# Mutating a minibinder against a Microbulbifer monooxygenase

The target is an antibiotic biosynthesis monooxygenase from Microbulbifer.

Target sequence: MNHNLFIIARISPKAEFFEQAKQAILSIVPNTLKEEGCLQFAVHEDGECLFLYEEWRSQEDLDKHYAMPYIAPIFEAYQEWLKEPVEINKLERLA

Starting binder sequence: EISFKDYKKDLKEVIKKAIKELDPDLTVNVPLMNISDKDGKEELYFVTVKDGKSILEELEKLLKELLVKSEKIAAFVLIEEDGNLYFFIEKIVQ

Structure prediction before any mutation:
């Protein structure tokens, strides 16, 4: 049957845009947590990168998240702000 | 005529060209995300077309054709909001 989707996303901003990239992700957290298919959305950082730990009910719900109008401005800004594309690891829980 | 038959490393530019051929005045952005899982790697192209509602029907037709004809294109989603178009194209890399 369908499993929950587990995601770790790594966002690698250019140093001069790190704070903007961080604030942009933080700004969408309240709306993201209200999405029916969002089971977890946690933002972490190590000073160089931002790491998102996410759990979604399904791939369909994750696709809907990417299509939300509050997400599009972030993707547009990230073309300038990131030194490499967002890295998304889709994971299976082992324990 | 617009074609997605050759999905080499420049899919981003192919997408931009296809949309510009439909309406050269539109602003198009194509961010890329890399996706990895146990089965391989995919690239997710997130496309935004500002004020692109006018090409919605033609674009949807092109995207459906792309999905049918390409072994490497796994899926797309197309949304219209406030006159703008937003869509994803998933390309299998490995």

All structures and binding outcomes here are computed, and none has been measured.

## Leu32→Phe

Leu32 sits in the binder's first strand. The starting design has no reliable placement on the target, so its contacts are unknown. In this binder, Leu32→Phe is predicted to have essentially no effect on binding. The ring rests against target Pro85, apparently to little benefit, and leucine stays.

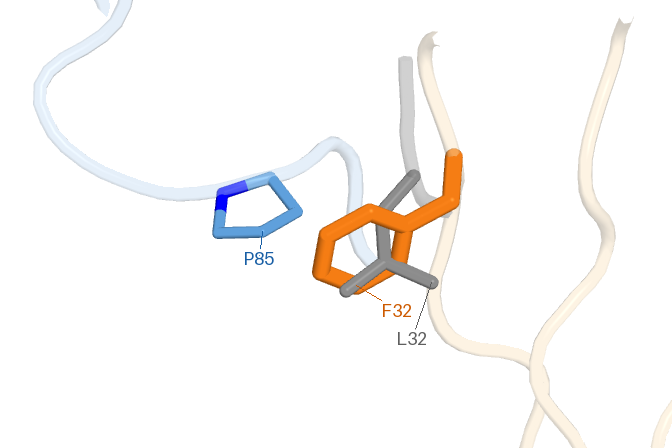
Leu32→Phe beside target Pro85, with the old side chain gray, the new one orange and target residues blue. In every panel, a dashed line is a polar contact in that particular model; only those that persist from model to model count as bonds in the text.

## Val30→Trp + Asn34→Val + Phe88→His

These binder residues lie in a loop, the first strand and the fourth strand respectively, with no known contacts. Introducing the three mutations lowers predicted affinity. The variant cannot be placed reliably either, so the cause is unclear, and it is dropped.

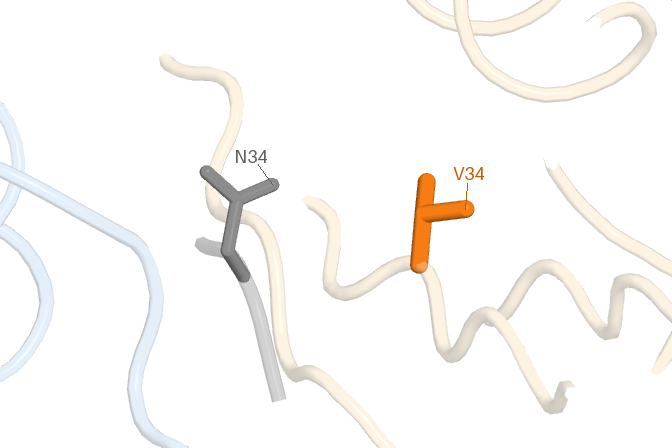
Asn34→Val, with the old binder overlaid on the new pose and no target residue near enough to draw.

## Asn34→Met

Binder Asn34, its partners still unknown, now changes alone. The expected effect on affinity is detrimental. No trustworthy complex emerges to explain why, and the starting sequence remains the working design.

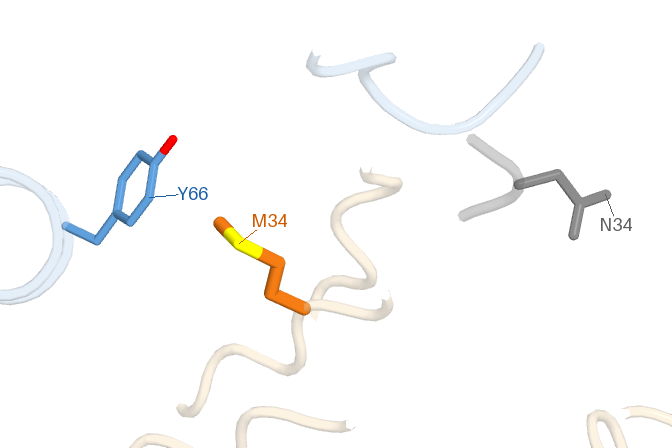
Asn34→Met near target Tyr66, with the old binder overlaid on the new pose.

## Phe46→Lys

Phe46, in the binder's second strand, likewise has no assignable contacts. Following Phe46→Lys, the target is predicted to be bound better than by the working design. A defined complex appears, with the lysine lying against target Tyr66, Ala67, Ala72 and Phe75. A flexible chain with a polar tip may fit this helical surface more easily than a rigid ring. The mutation is carried forward.

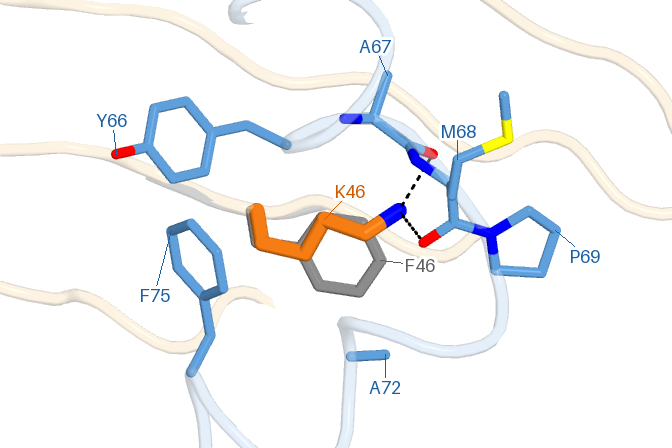
Phe46→Lys among target Tyr66, Ala67, Ala72 and Phe75, with the old binder overlaid on the new pose.

## Leu32→Lys

In the working design, first-strand Leu32 makes no persistent contact with the target. When introduced here, Leu32→Lys severely impairs predicted binding. The complex loses its definition, which no lost contact explains. Perhaps a hydrophobic side chain helps support the binder's strand. Leucine is retained.

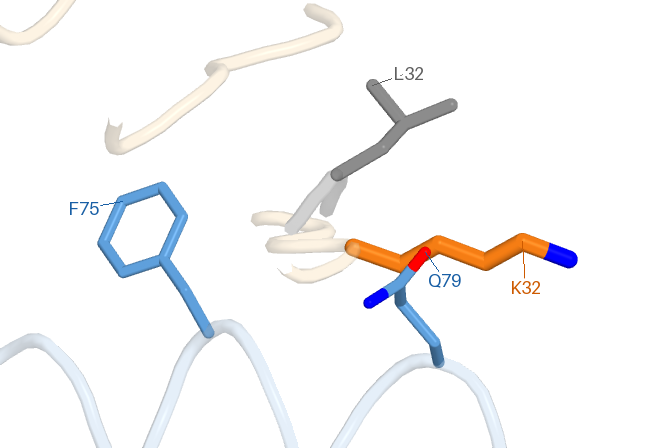
Leu32→Lys superposed on the earlier pose, near target Phe75 and Gln79.

## Asn34→Phe

Binder Asn34 forms a backbone-to-backbone hydrogen bond with target Val86, pairing strand with strand. Introducing Asn34→Phe sharply lowers modelled affinity, and the variant is discarded. Its position on the target is uncertain. Phenylalanine has the same backbone groups, so its bulky, nonpolar side chain presumably disturbs the pairing.

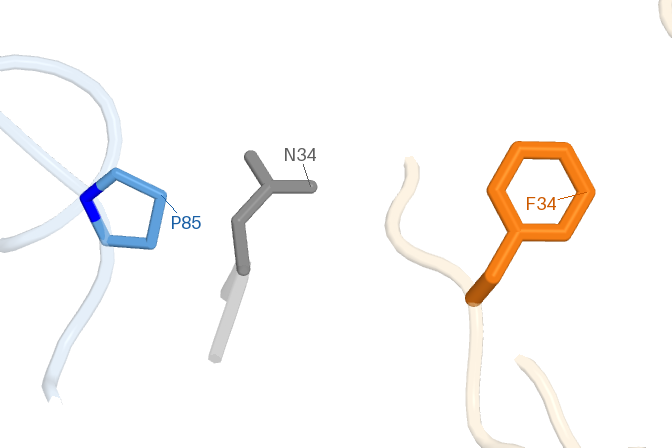
Asn34→Phe superposed on the earlier pose, near target Pro85.

## Ala75→Tyr

Ala75, in the binder's third strand, only grazes target Asp63. The predicted effect of tyrosine here is strongly detrimental. The binder no longer docks convincingly, possibly because there is no room for a ring. Alanine stays.

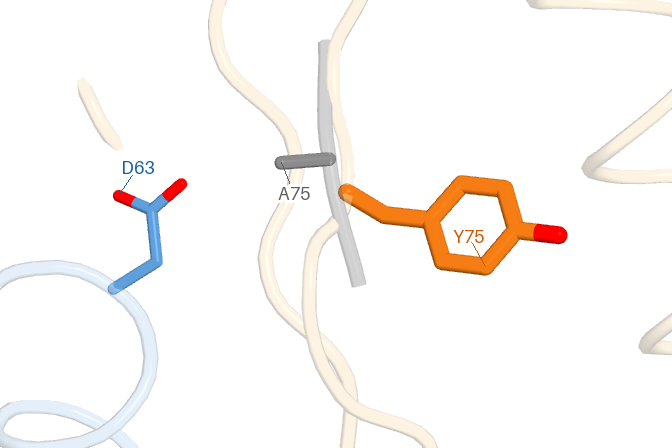
Ala75→Tyr beside target Asp63.

## Met33→His + Phe88→Val

The binder's first-strand Met33 lies against target Tyr66, Phe75 and Val86, while its fourth-strand Phe88 covers target Asp63 and Ala67. Following both mutations, the target is expected to be bound far worse. No dependable pose remains, and the pair is dropped. Added polarity at a hydrophobic patch, loss of the ring's broad surface, or both could be responsible.

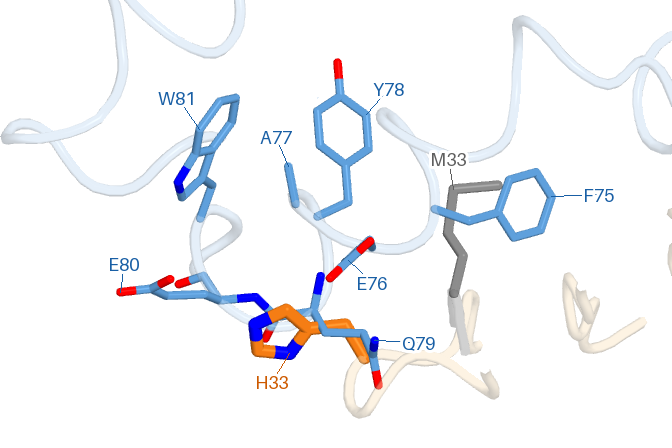
Met33→His superposed on the earlier pose, near target residues Phe75 through Trp81.

## Pro31→Phe

Pro31, in the loop entering the binder's first strand, touches target Phe75. In this binder, Pro31→Phe greatly impairs computed binding. The docking becomes uncertain, perhaps because the compact, rigid proline shapes the loop for its approach to the target. Proline is kept.

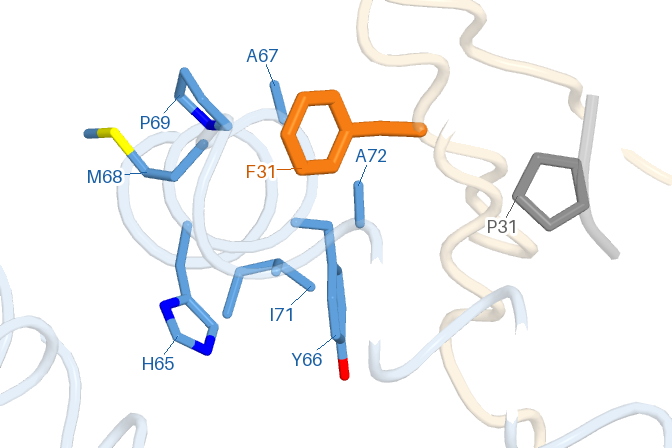
Pro31→Phe superposed on the earlier pose, near target Tyr66, Pro69 and Ala72.

## Lys46→Asn + Val77→Leu + Glu90→Lys

Binder Lys46 contacts target Tyr66, Ala67, Ala72 and Phe75. The binder's third-strand Val77 touches target Asp63 and Ala67, and its fourth-strand Glu90 puts a negative charge near that same aspartate. Introducing the three mutations raises predicted affinity, giving a new working design.

Asn46 hydrogen-bonds to the backbone of target Tyr66 and still touches target Phe75. Leu77 meets target Asp63 and Lys64, and binder Lys90 forms a salt bridge with that aspartate. Either new polar interaction could help, but this variant cannot separate the contributions.

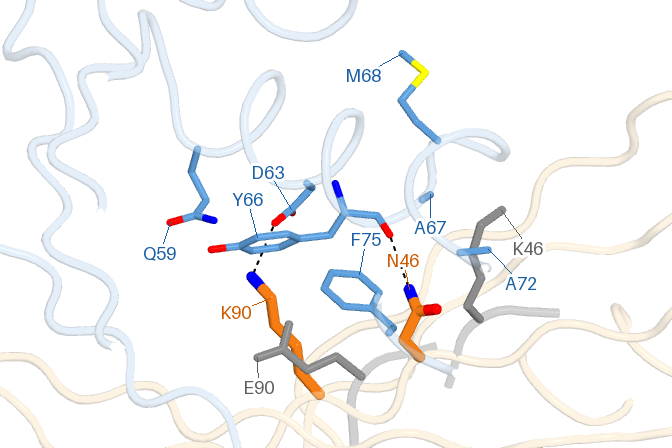
Lys46→Asn and Glu90→Lys with target Asp63, Tyr66, Phe75 and their neighbors.

## Pro31→Val + Asn34→Phe

Binder Pro31 now touches target Phe75 and Gln79. Binder Asn34 pairs with the backbone of target Val86 and Ile88, and both touches and hydrogen-bonds to target Glu87. The expected effect of the double mutation is severely detrimental, and it is not kept. The loss of a defined complex echoes Asn34→Phe alone, so the valine's share is unknown.

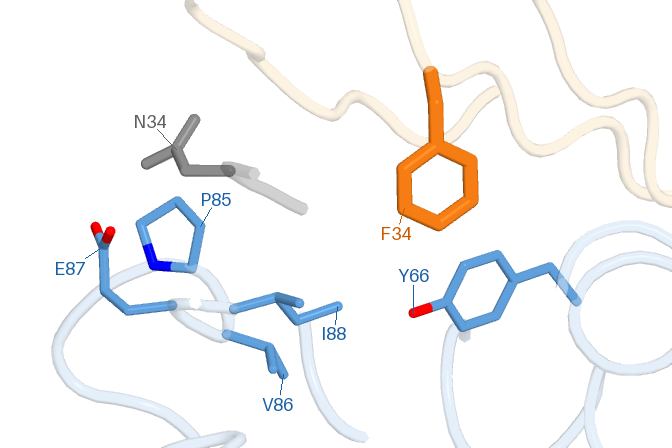
Asn34→Phe superposed on the earlier pose, near target Tyr66 and Pro85 through Ile88.

## Leu77→Val

Binder Leu77 leans on target Asp63 and Lys64, and this mutation restores the starting residue. Following Leu77→Val, the target is predicted to be bound better than by the working design. Valine keeps both contacts and adds target Ala67, while binder Leu32 gains a backbone hydrogen bond to target Gln79. The shorter, β-branched side chain suits a strand and may let the sheet settle more closely. The reversion is carried forward.

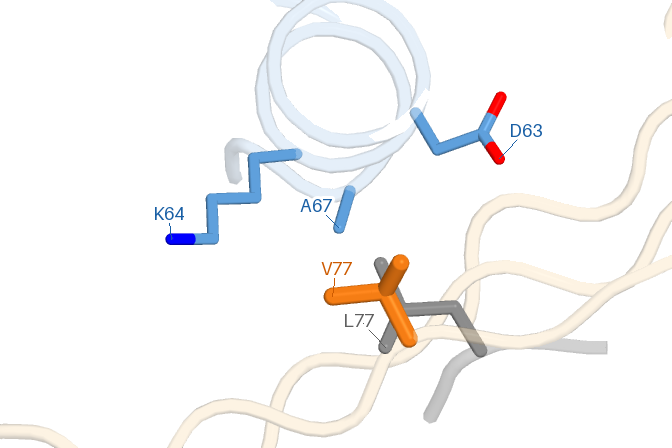
Leu77→Val against target Asp63, Lys64 and Ala67.

## Leu32→Val + Lys90→Glu

Binder Leu32 has its backbone hydrogen bond to target Gln79, and binder Lys90 now lies near the target's own Lys90, a like charge. Introduced together, these mutations improve modelled binding, and both join the working design.

Val32 preserves the hydrogen bond, while binder Glu90 again sits near target Asp63, trading one like-charge neighbor for another. These contacts do not explain the gain. Valine's preference for strands may contribute, though neither mutation is isolated. The earlier salt bridge does appear dispensable.

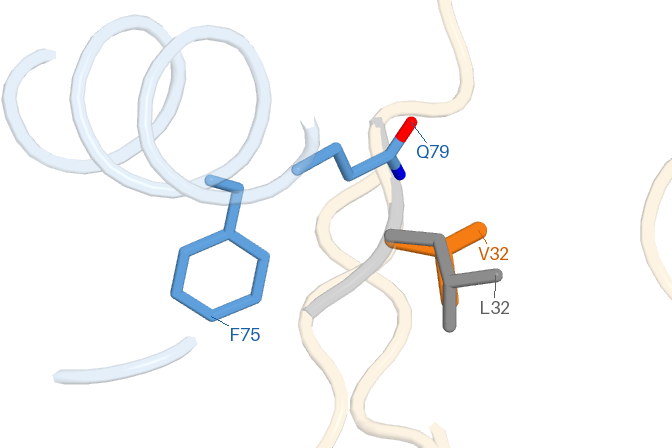
Leu32→Val near target Phe75 and Gln79.

## Val77→Pro + Phe88→Asn

Binder Val77 contacts target Asp63 and Lys64, and binder Phe88 spans target Asp63, Tyr66 and Ala67. Introducing this pair lowers predicted affinity steeply. The variant has no reliable placement and is set aside. Proline removes a backbone hydrogen-bond donor from a strand, and asparagine gives up aromatic packing, so either could do the damage.

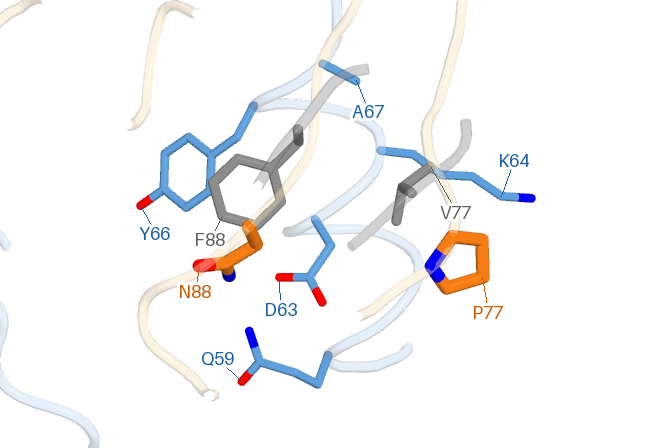
Val77→Pro and Phe88→Asn superposed on the earlier pose, near target Asp63, Lys64, Tyr66 and Ala67.

## Leu44→Phe

Leu44, in the binder's second strand, sits against target Tyr66 and Phe75. No appreciable effect on affinity is expected from Leu44→Phe. The ring keeps both partners and reaches target Ile88, and binder Met33 picks up target Val86. Leucine probably covers this patch well enough already, and it stays.

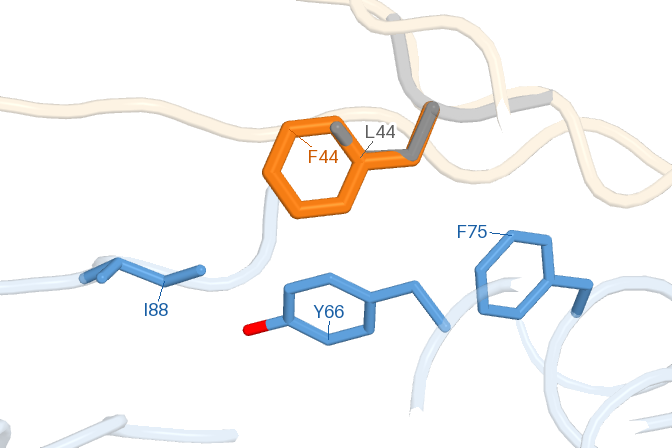
Leu44→Phe among target Tyr66, Phe75 and Ile88.

## Ser36→Tyr + Phe88→Leu

The binder's first-strand Ser36 pairs with the backbone of target Val86 and Ile88, while its Phe88 still covers target Asp63, Tyr66 and Ala67. Following these mutations, the target is predicted to be bound far worse. The complex is no longer well defined, and neither mutation is kept. Tyrosine might crowd the paired strands, or leucine might cover the helix poorly.

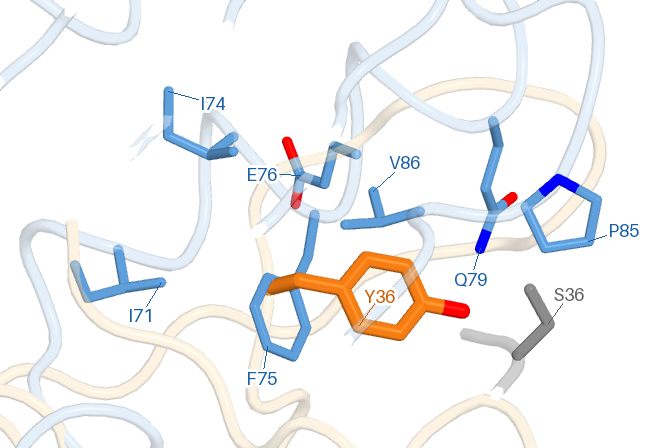
Ser36→Tyr superposed on the earlier pose, near target Phe75, Gln79, Pro85 and Val86.

## The final design and what the target wants

The best design is the one reached with Leu32→Val + Lys90→Glu. After the reversions, it differs from the start only by Leu32→Val + Phe46→Asn, yet it has far better predicted binding and a confidently modelled interface.

Final binder sequence: EISFKDYKKDLKEVIKKAIKELDPDLTVNVPVMNISDKDGKEELYNVTVKDGKSILEELEKLLKELLVKSEKIAAFVLIEEDGNLYFFIEKIVQ

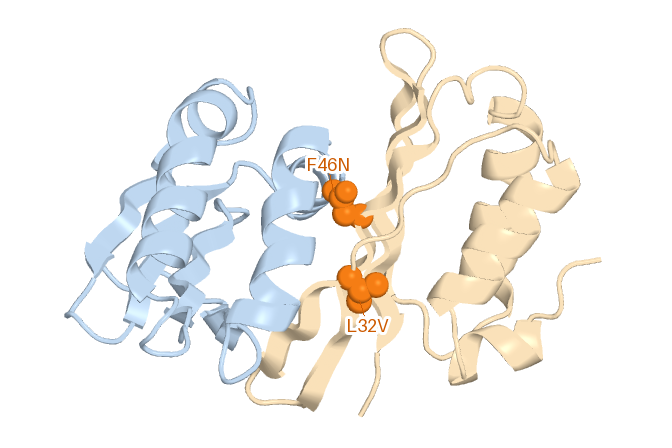
The final complex, with the target pale blue, the binder pale orange and side chains that differ from the start as orange spheres.

The predictions favor a binder strand that pairs with target Val86 and Ile88, here through the backbones of Asn34 and Ser36. Modest polar side chains look safest at both positions, with firmer evidence at 34. Nearby, binder position 32 bonds through its backbone to target Gln79 and favors a hydrophobic residue such as valine over lysine.

Against the target's helices, the models favor asparagine at binder position 46, where it hydrogen-bonds to the backbone of target Tyr66 and Met68 while touching target Ala72 and Phe75. Binder Pro31, Met33 and Leu44 give that phenylalanine a nonpolar surround, and a ring serves equally well at 44. Binder Val77, preferred to leucine, joins Phe88 in covering the target helix from Asp63 to Ala67. Every variant replacing Phe88 fares worse, although none changes it alone.

The predictions argue against large rings at binder positions 31, 34, 46 and 75 and, less directly, against bulk at 36 or proline at 77. They do not require a salt bridge to target Asp63, and they seem to reward a close fit and backbone hydrogen bonds more than added bulk.